# Designing an antibody Fv against Ogataea POP5

The binder covers a surface of POP5 made of one face of a helix, the neighboring strands and nearby loops, where nonpolar patches lie among polar and charged side chains. POP5, here from Ogataea, is a protein subunit of ribonucleases P and MRP.

Target sequence: MVRLKSRYILFEIIYPEPAEFFYRSRKDAILALHRPCDAKITPKLLVQEIKTALQNNFGDYGLSMAVSLSIKYFSNRTSTGIIRIHRDNVRYIVAALTLIRQLRGQDVIIKCSAVSGSIKKCEDKAIELSKQLMVDVNLLELFEDEDEK

Starting Fv: VH: EVQLQESGPSLVKPSQTLSLTCSVTGDSVTRGEWSWIRKFPGNKLEYMGYIKPDGSTVYHPSLKSRISITRDTSKNQYYLQLNSVTTEDTATYYCASNTSGVWGAGTTVTVSS VL: DIVLTQSPATLSVTPGDSVSLSCRASQSILIMLHWYQQKSHESPRLLIKYAELLQSGIPSRFSGSGSGTDFTLSINSVETEDFGMYFCQQDFDQHFTFGGGTKLEIK

A model of the two together, with the target as the first chain:
Amino acid sequence: MVRLKSRYILFEIIYPEPAEFFYRSRKDAILALHRPCDAKITPKLLVQEIKTALQNNFGDYGLSMAVSLSIKYFSNRTSTGIIRIHRDNVRYIVAALTLIRQLRGQDVIIKCSAVSGSIKKCEDKAIELSKQLMVDVNLLELFEDEDEK
Amino acid sequence: EVQLQESGPSLVKPSQTLSLTCSVTGDSVTRGEWSWIRKFPGNKLEYMGYIKPDGSTVYHPSLKSRISITRDTSKNQYYLQLNSVTTEDTATYYCASNTSGVWGAGTTVTVSS
Amino acid sequence: DIVLTQSPATLSVTPGDSVSLSCRASQSILIMLHWYQQKSHESPRLLIKYAELLQSGIPSRFSGSGSGTDFTLSINSVETEDFGMYFCQQDFDQHFTFGGGTKLEIK
Repeated sequence: MVRLKSRYILFEIIYPEPAEFFYRSRKDAILALHRPCDAKITPKLLVQEIKTALQNNFGDYGLSMAVSLSIKYFSNRTSTGIIRIHRDNVRYIVAALTLIRQLRGQDVIIKCSAVSGSIKKCEDKAIELSKQLMVDVNLLELFEDEDEK
Repeated sequence: EVQLQESGPSLVKPSQTLSLTCSVTGDSVTRGEWSWIRKFPGNKLEYMGYIKPDGSTVYHPSLKSRISITRDTSKNQYYLQLNSVTTEDTATYYCASNTSGVWGAGTTVTVSS
Repeated sequence: DIVLTQSPATLSVTPGDSVSLSCRASQSILIMLHWYQQKSHESPRLLIKYAELLQSGIPSRFSGSGSGTDFTLSINSVETEDFGMYFCQQDFDQHFTFGGGTKLEIK
């Protein structure tokens, strides 16, 4: 059997419009928008949600596109993960991610942030995104420290 | 500024429950994540667990059967209970804010007959 | 659990020397690596958050670098108040872990 060519999908779970949450500072508000996802969200749960989205929107044919689906890495704390899938099935998995609207009863947006033949490139992109978030949070903290004096 | 202070017994007998209190000023225990950390003899640190804003907890897997972290929002305090202690639980215990990175002064607990 | 390996275990230096302390993670933790200092008879103090972000009130001679699995804490021109324990901590995984620590001591 010829080795199957894989692709890696970097995804992020975003919680849109947090509930009218009381914030003590702008730092708290930004952290709430980029919050950790529910600790009970697991790679197993995510695989099942993707398969359900495929079946609901594309029938049994779509579900068959998830045969090689695996989650190579997932972090609740950063709300990020990397999916491994056969290159020919990437577009169905990206569509399924977009069609998922809730996880464990909470509204979500699942953003496909990169697709690559190399898991390392997906990891590097995740590092880049995390650094940009921390730069943004740090800039907001500097402004709030000056105002709160 | 956030300040944390541990309180509780310095000596606990084996098989008893270790109970510690963390008193917090300068922030609310309902915001951010509030943790318990211990330092063993030999300078080894263990993150025991934390309580989240919604009141749910995360515990180190090795402690999950014997640890409980709770809070009292009216007193602005949170608590550690560690059941069935042994001499291996002898350590300095700290409470800490995950958000600010501020720790309490620590309290040394010896487990001995 | 994610293992953080700090090296060296002990670093003996003269005030004025510049040093680097290493922390290596058993898997990528992106930038979710934080550095603490603990002097004798004091509580730990957060120096650097998210690998590189120097905390308020921490002297500029401290800096952090790295991402993924390899992280470094650097102290440019060590001062006498810098001696003590340094440890790294990750919060990438919900089960947070610490490194074993590096003792910075006077030569």

Every structure and outcome here is computed, with effects on binding predicted from modelled interfaces rather than measured. HC and LC mark the binder's heavy and light chains, each numbered sequentially rather than by an antibody scheme. Each candidate is built on and compared with the reference, the best design so far.

## Candidate 1: LC D93Y and F96W

What happens when LC D93Y and F96W put larger aromatic side chains into CDR-L3?

Result: The candidate is predicted to bind worse, and both changes are dropped. LC D93 only grazes target R77, and tyrosine does little more, brushing target F74 and R77. LC F96 packs against R77, whereas tryptophan hardly reaches it. LC Q94 gains contact with target A39, but LC D91 loses its backbone hydrogen bond to R77. The extra bulk may disturb the loop's fit around the arginine.

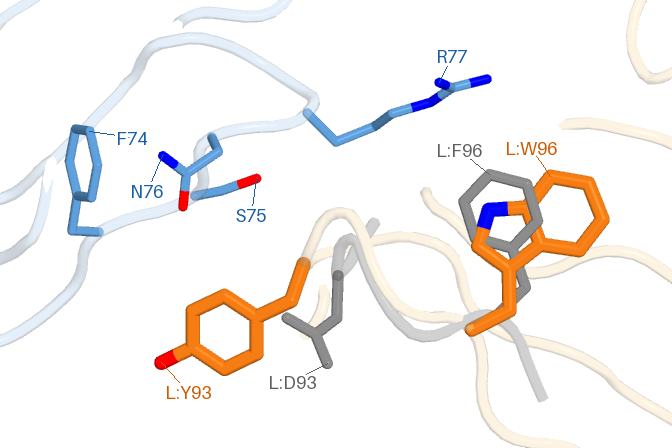
LC D93Y and F96W near target F74, S75, N76 and R77, with old side chains in gray, new ones in orange and target residues in blue. Here and below, any dashes link polar atoms that lie close in one sampled model; the description keeps to bonds found in a majority of the models.

## Candidate 2: LC L53S and F92K

How does the design fare with LC L53S in CDR-L2 and LC F92K in CDR-L3?

Result: It underperforms in silico, so the reference stands. LC L53 rests on target M134 in the helix, while serine makes no lasting contact. Lysine at LC 92 keeps the phenylalanine's packing on target Y73 and S75 and its backbone hydrogen bond to S75, but loses T78. Contacts of LC L30 and I31 also shift along the helix. Reduced nonpolar packing is a plausible cause, though the two changes cannot be separated.

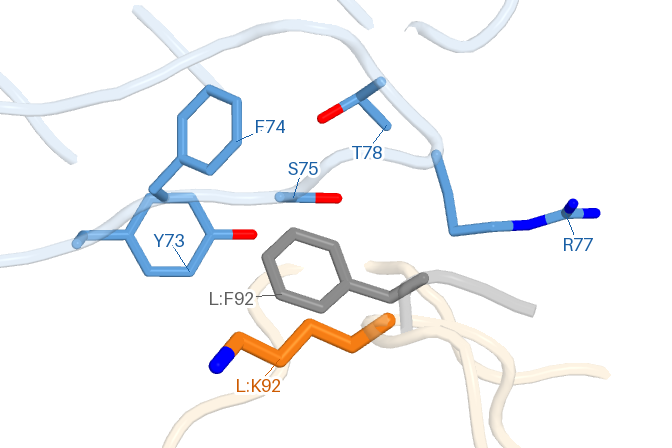
LC F92K beside target Y73, F74, S75, R77 and T78.

## Candidate 3: HC S56D and LC M32Q

What follows from pairing HC S56D in CDR-H2 with LC M32Q in CDR-L1?

Result: The pair comes out ahead in the prediction and enters the reference. HC S56 has no stable contact, but aspartate forms a salt bridge with K40 in a target loop. At LC 32, glutamine lies against target T78 as methionine does. The new charge pairing is an appealing explanation, although neither change is tested alone.

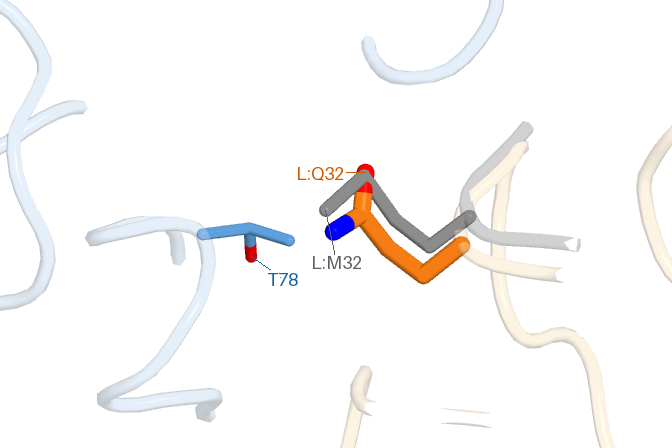
LC M32Q next to target T78.

## Candidate 4: LC F92Q

How does LC F92Q, which trades a ring for an amide, affect the interface?

Result: The change is computed to be unfavorable and is not kept. Glutamine retains the packing and backbone hydrogen bond at target S75, and replaces the ring's packing on target Y73 and T78 with hydrogen bonds. Polar groups must give up water to form such bonds, so these may be worth less than the aromatic surface they replace.

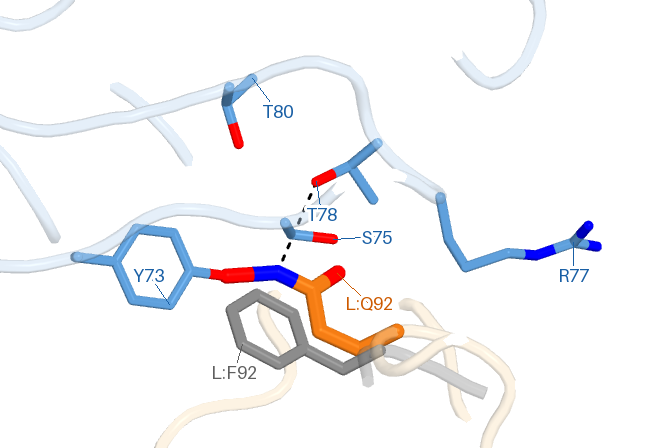
LC F92Q among target Y73, S75, R77, T78 and T80.

## Candidate 5: HC E33A and Y50W

What is the effect of HC E33A in CDR-H1 together with HC Y50W in CDR-H2?

Result: This candidate scores far below the reference and is discarded. In the reference, HC E33 forms a salt bridge with target R77, which HC Y50 touches lightly. The candidate has no reliable modelled pose, so its contacts cannot be read. Alanine cannot pair with arginine, which may explain the drop, but the larger tryptophan could also contribute.

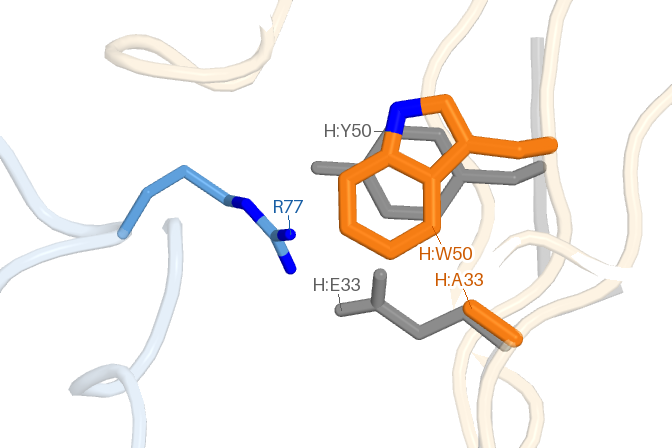
HC E33A and Y50W with target R77.

## Candidate 6: LC Q94Y and F96L

Where do LC Q94Y and F96L, both in CDR-L3, leave the design?

Result: It comes out behind in the prediction, and neither change is carried forward. LC Q94 packs on target A39, and tyrosine keeps that contact while also reaching target R77. Leucine at LC 96 sits against R77, as phenylalanine does. The contacts do not explain the decline.

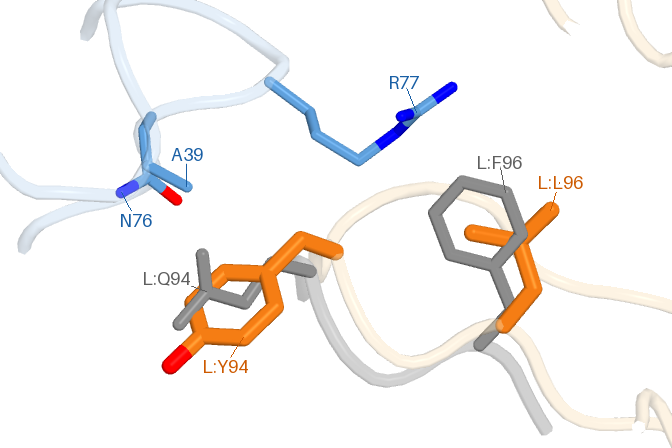
LC Q94Y and F96L near target A39, N76 and R77.

## Candidate 7: HC E33G and LC I31M

How does HC E33G combine with LC I31M in CDR-L1?

Result: Predicted binding is much worse, and the reference is unchanged. Beforehand, HC E33 pairs with target R77 and LC I31 lies on target S130, K131 and M134. Afterward, the Fv cannot be placed with confidence. Both candidates lacking HC E33 share this fate, suggesting that its salt bridge anchors the complex, although each carries a second change.

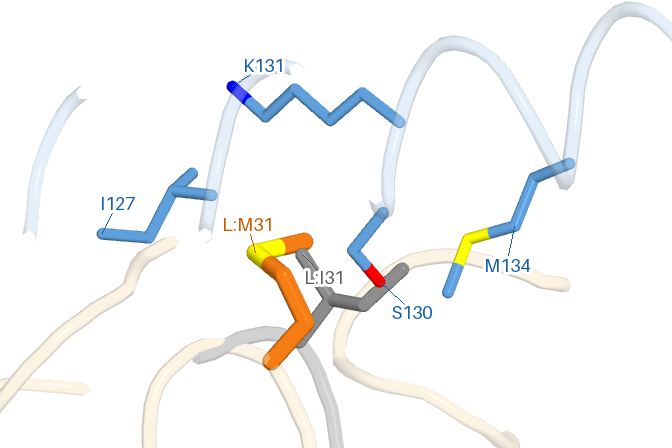
LC I31M by target I127, S130, K131 and M134.

## Candidate 8: LC D91A

What does removing a CDR-L3 charge with LC D91A do?

Result: The candidate outperforms the reference in silico and replaces it. LC D91 forms a salt bridge with target R77 in the starting model, but by this stage only skims it, as does alanine. The contacts therefore show no clear cause. One possibility is that a poorly paired carboxylate costs more to shield from water than it returns, especially with HC E33 already serving R77.

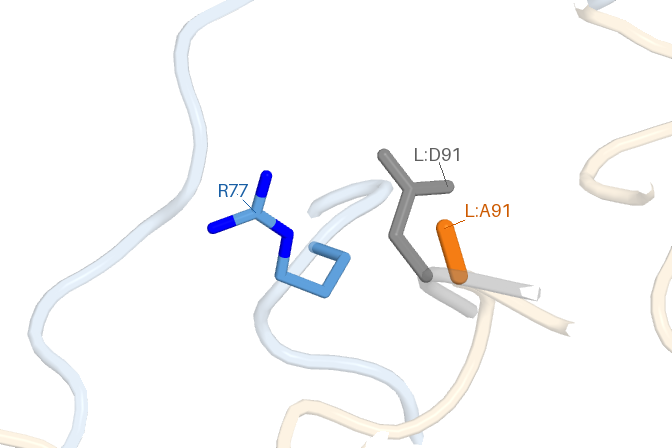
LC D91A beside target R77.

## Candidate 9: LC F96L

What does LC F96L do on its own?

Result: The prediction is essentially level, and phenylalanine stays. Either side chain packs against target R77. LC A91 gains a backbone hydrogen bond to that arginine, while LC Q94 loses its packing there. A ring seems optional at LC 96. This hints that Q94Y is the costlier change in candidate 6, though the reference has since changed.

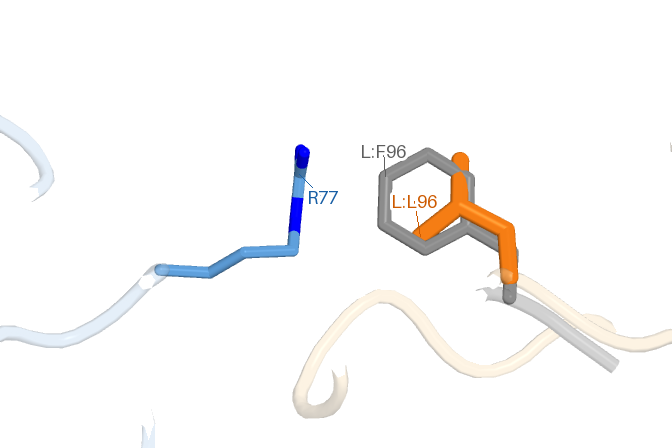
LC F96L against target R77.

## Candidate 10: LC L30E

How does the interface respond when LC L30E brings a charge into CDR-L1?

Result: The design is predicted to bind worse, so leucine remains. LC L30 packs on target Y73, T78, A126 and I127, where strand and loop meet the helix. Glutamate keeps these contacts except T78 and hydrogen-bonds to target Y73, T80 and S130, while LC S28 loses a backbone hydrogen bond to Y73. The new bonds probably do not repay placing a charge in a partly nonpolar niche without a salt bridge.

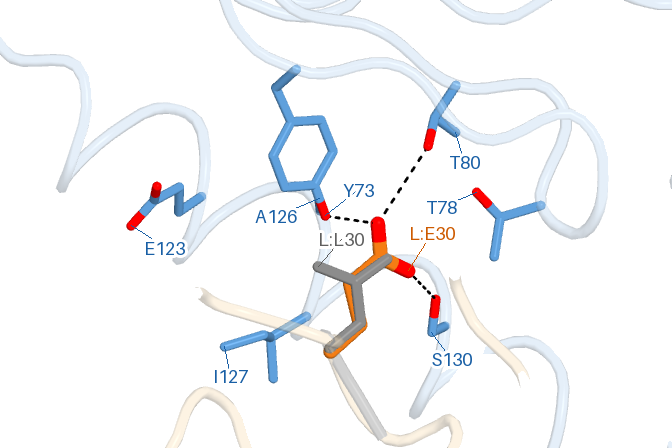
LC L30E among target Y73, T78, T80, E123, A126, I127 and S130.

## Candidate 11: LC I31V

What comes of shortening a CDR-L1 side chain by one carbon with LC I31V?

Result: The candidate scores below the reference and is set aside. Valine touches target S130 and K131 just as isoleucine does, though the backbone hydrogen bond from LC S28 to target Y73 disappears. Isoleucine may fit the helix surface more snugly, but the contacts at LC 31 do not show this.

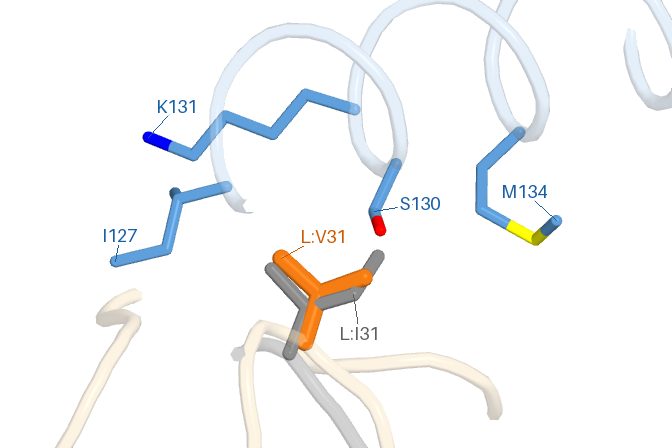
LC I31V facing target I127, S130, K131 and M134.

## Candidate 12: LC L53Y and F92Y

How do tyrosines fare in CDR-L2 and CDR-L3, with LC L53Y and F92Y?

Result: Together they are computed to be favorable, and both join the reference. Tyrosine at LC 53 keeps leucine's contact with target M134 and extends to N138, a helical turn further on. At LC 92, tyrosine preserves the packing and backbone hydrogen bond at target S75 but gives up target Y73, as do LC S28 and L30. Broader coverage of the helix may outweigh those losses, though neither change can be credited alone.

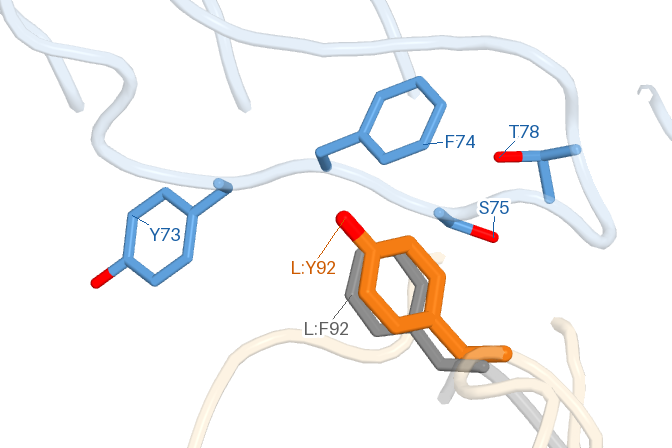
LC F92Y near target Y73, F74, S75 and T78.

## Candidate 13: LC L30M and Y53A

What happens with LC L30M in CDR-L1 and LC Y53A in CDR-L2?

Result: The pair comes out far behind in the prediction and is dropped. Methionine keeps leucine's contacts with target A126 and I127 but loses T78. Alanine gives up the tyrosine's hold on target M134 and N138, and LC Q94 slips off target N76. As with serine, a small residue at LC 53 seems unable to reach the helix, although L30M may share the blame.

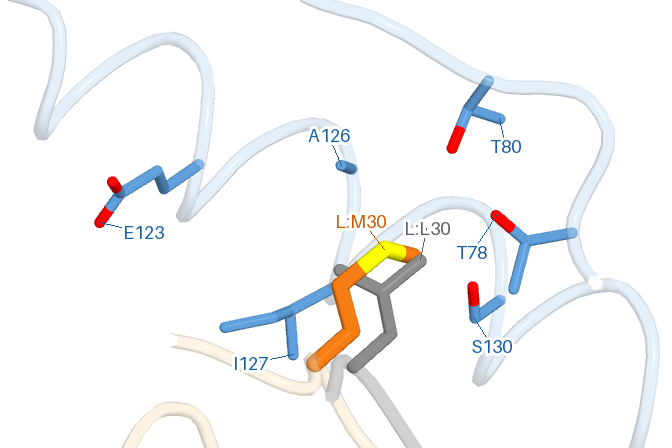
LC L30M among target T78, T80, E123, A126, I127 and S130.

## Candidate 14: LC I31V and Y92L

How does LC I31V perform alongside LC Y92L?

Result: The candidate underperforms by a wide margin in silico, leaving the reference in place. Valine again keeps the contacts with target S130 and K131. Leucine retains the tyrosine's interactions with target S75 and adds packing on Y73, but the salt bridge between HC D56 and target K40 is lost. Since I31V alone is unfavorable in an earlier reference, the missing ring may account for only part of the drop.

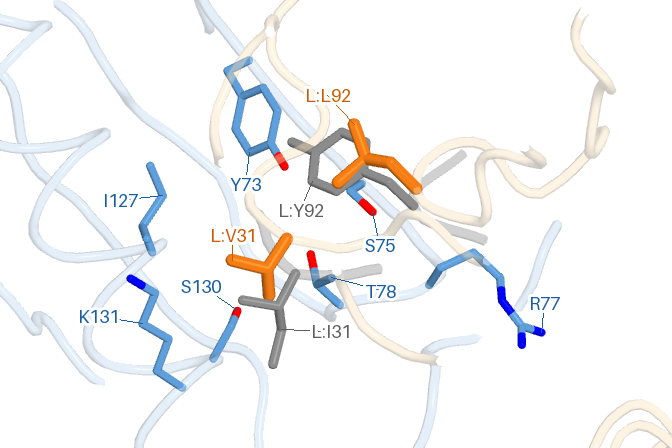
LC I31V and Y92L with target Y73, S75, R77, T78, I127, S130 and K131.

## The best design

Candidate 12 is the best overall, carrying HC S56D and LC M32Q, L53Y, D91A and F92Y. It is predicted to bind far better than the starting Fv, and its interface is modelled with confidence.

Final Fv: VH: EVQLQESGPSLVKPSQTLSLTCSVTGDSVTRGEWSWIRKFPGNKLEYMGYIKPDGDTVYHPSLKSRISITRDTSKNQYYLQLNSVTTEDTATYYCASNTSGVWGAGTTVTVSS VL: DIVLTQSPATLSVTPGDSVSLSCRASQSILIQLHWYQQKSHESPRLLIKYAEYLQSGIPSRFSGSGSGTDFTLSINSVETEDFGMYFCQQAYDQHFTFGGGTKLEIK

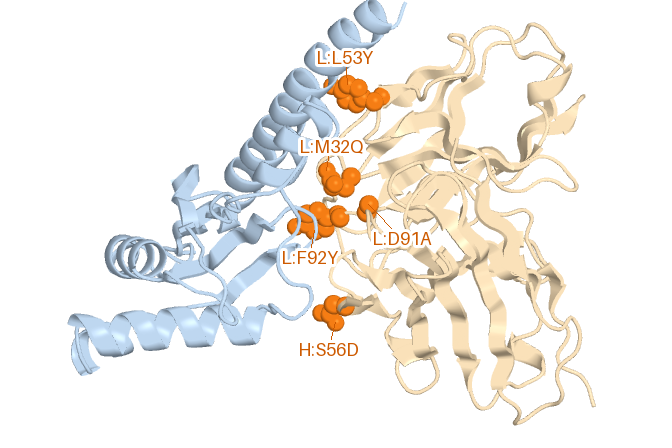
The final complex, with the target in pale blue, the binder in pale orange and side chains that differ from the start as orange spheres.

## What this target wants from a binder

Around target R77, the predictions favor glutamate at HC 33 for a salt bridge, supported by a hydrogen bond from HC Y50 and packing from phenylalanine or leucine at LC 96. Nearby, they prefer alanine to aspartate at LC 91. The best design also uses HC D56 to pair with target K40 and LC Q94 to meet target A39, N76 and R77.

Along the helix, they favor sizable side chains with nonpolar surface: leucine at LC 30 against target A126 and I127, isoleucine at LC 31 against S130 and K131, and tyrosine at LC 53 across M134 and N138. At LC 92, beside target S75, they favor phenylalanine or tyrosine.

The predictions argue against glutamate at LC 30, valine at LC 31 and glutamine at LC 92, even where these add hydrogen bonds or preserve contacts. On the less direct evidence of paired changes, they also discourage removing the HC 33 carboxylate, shrinking LC 53 and crowding LC 93, 94 and 96 with larger rings.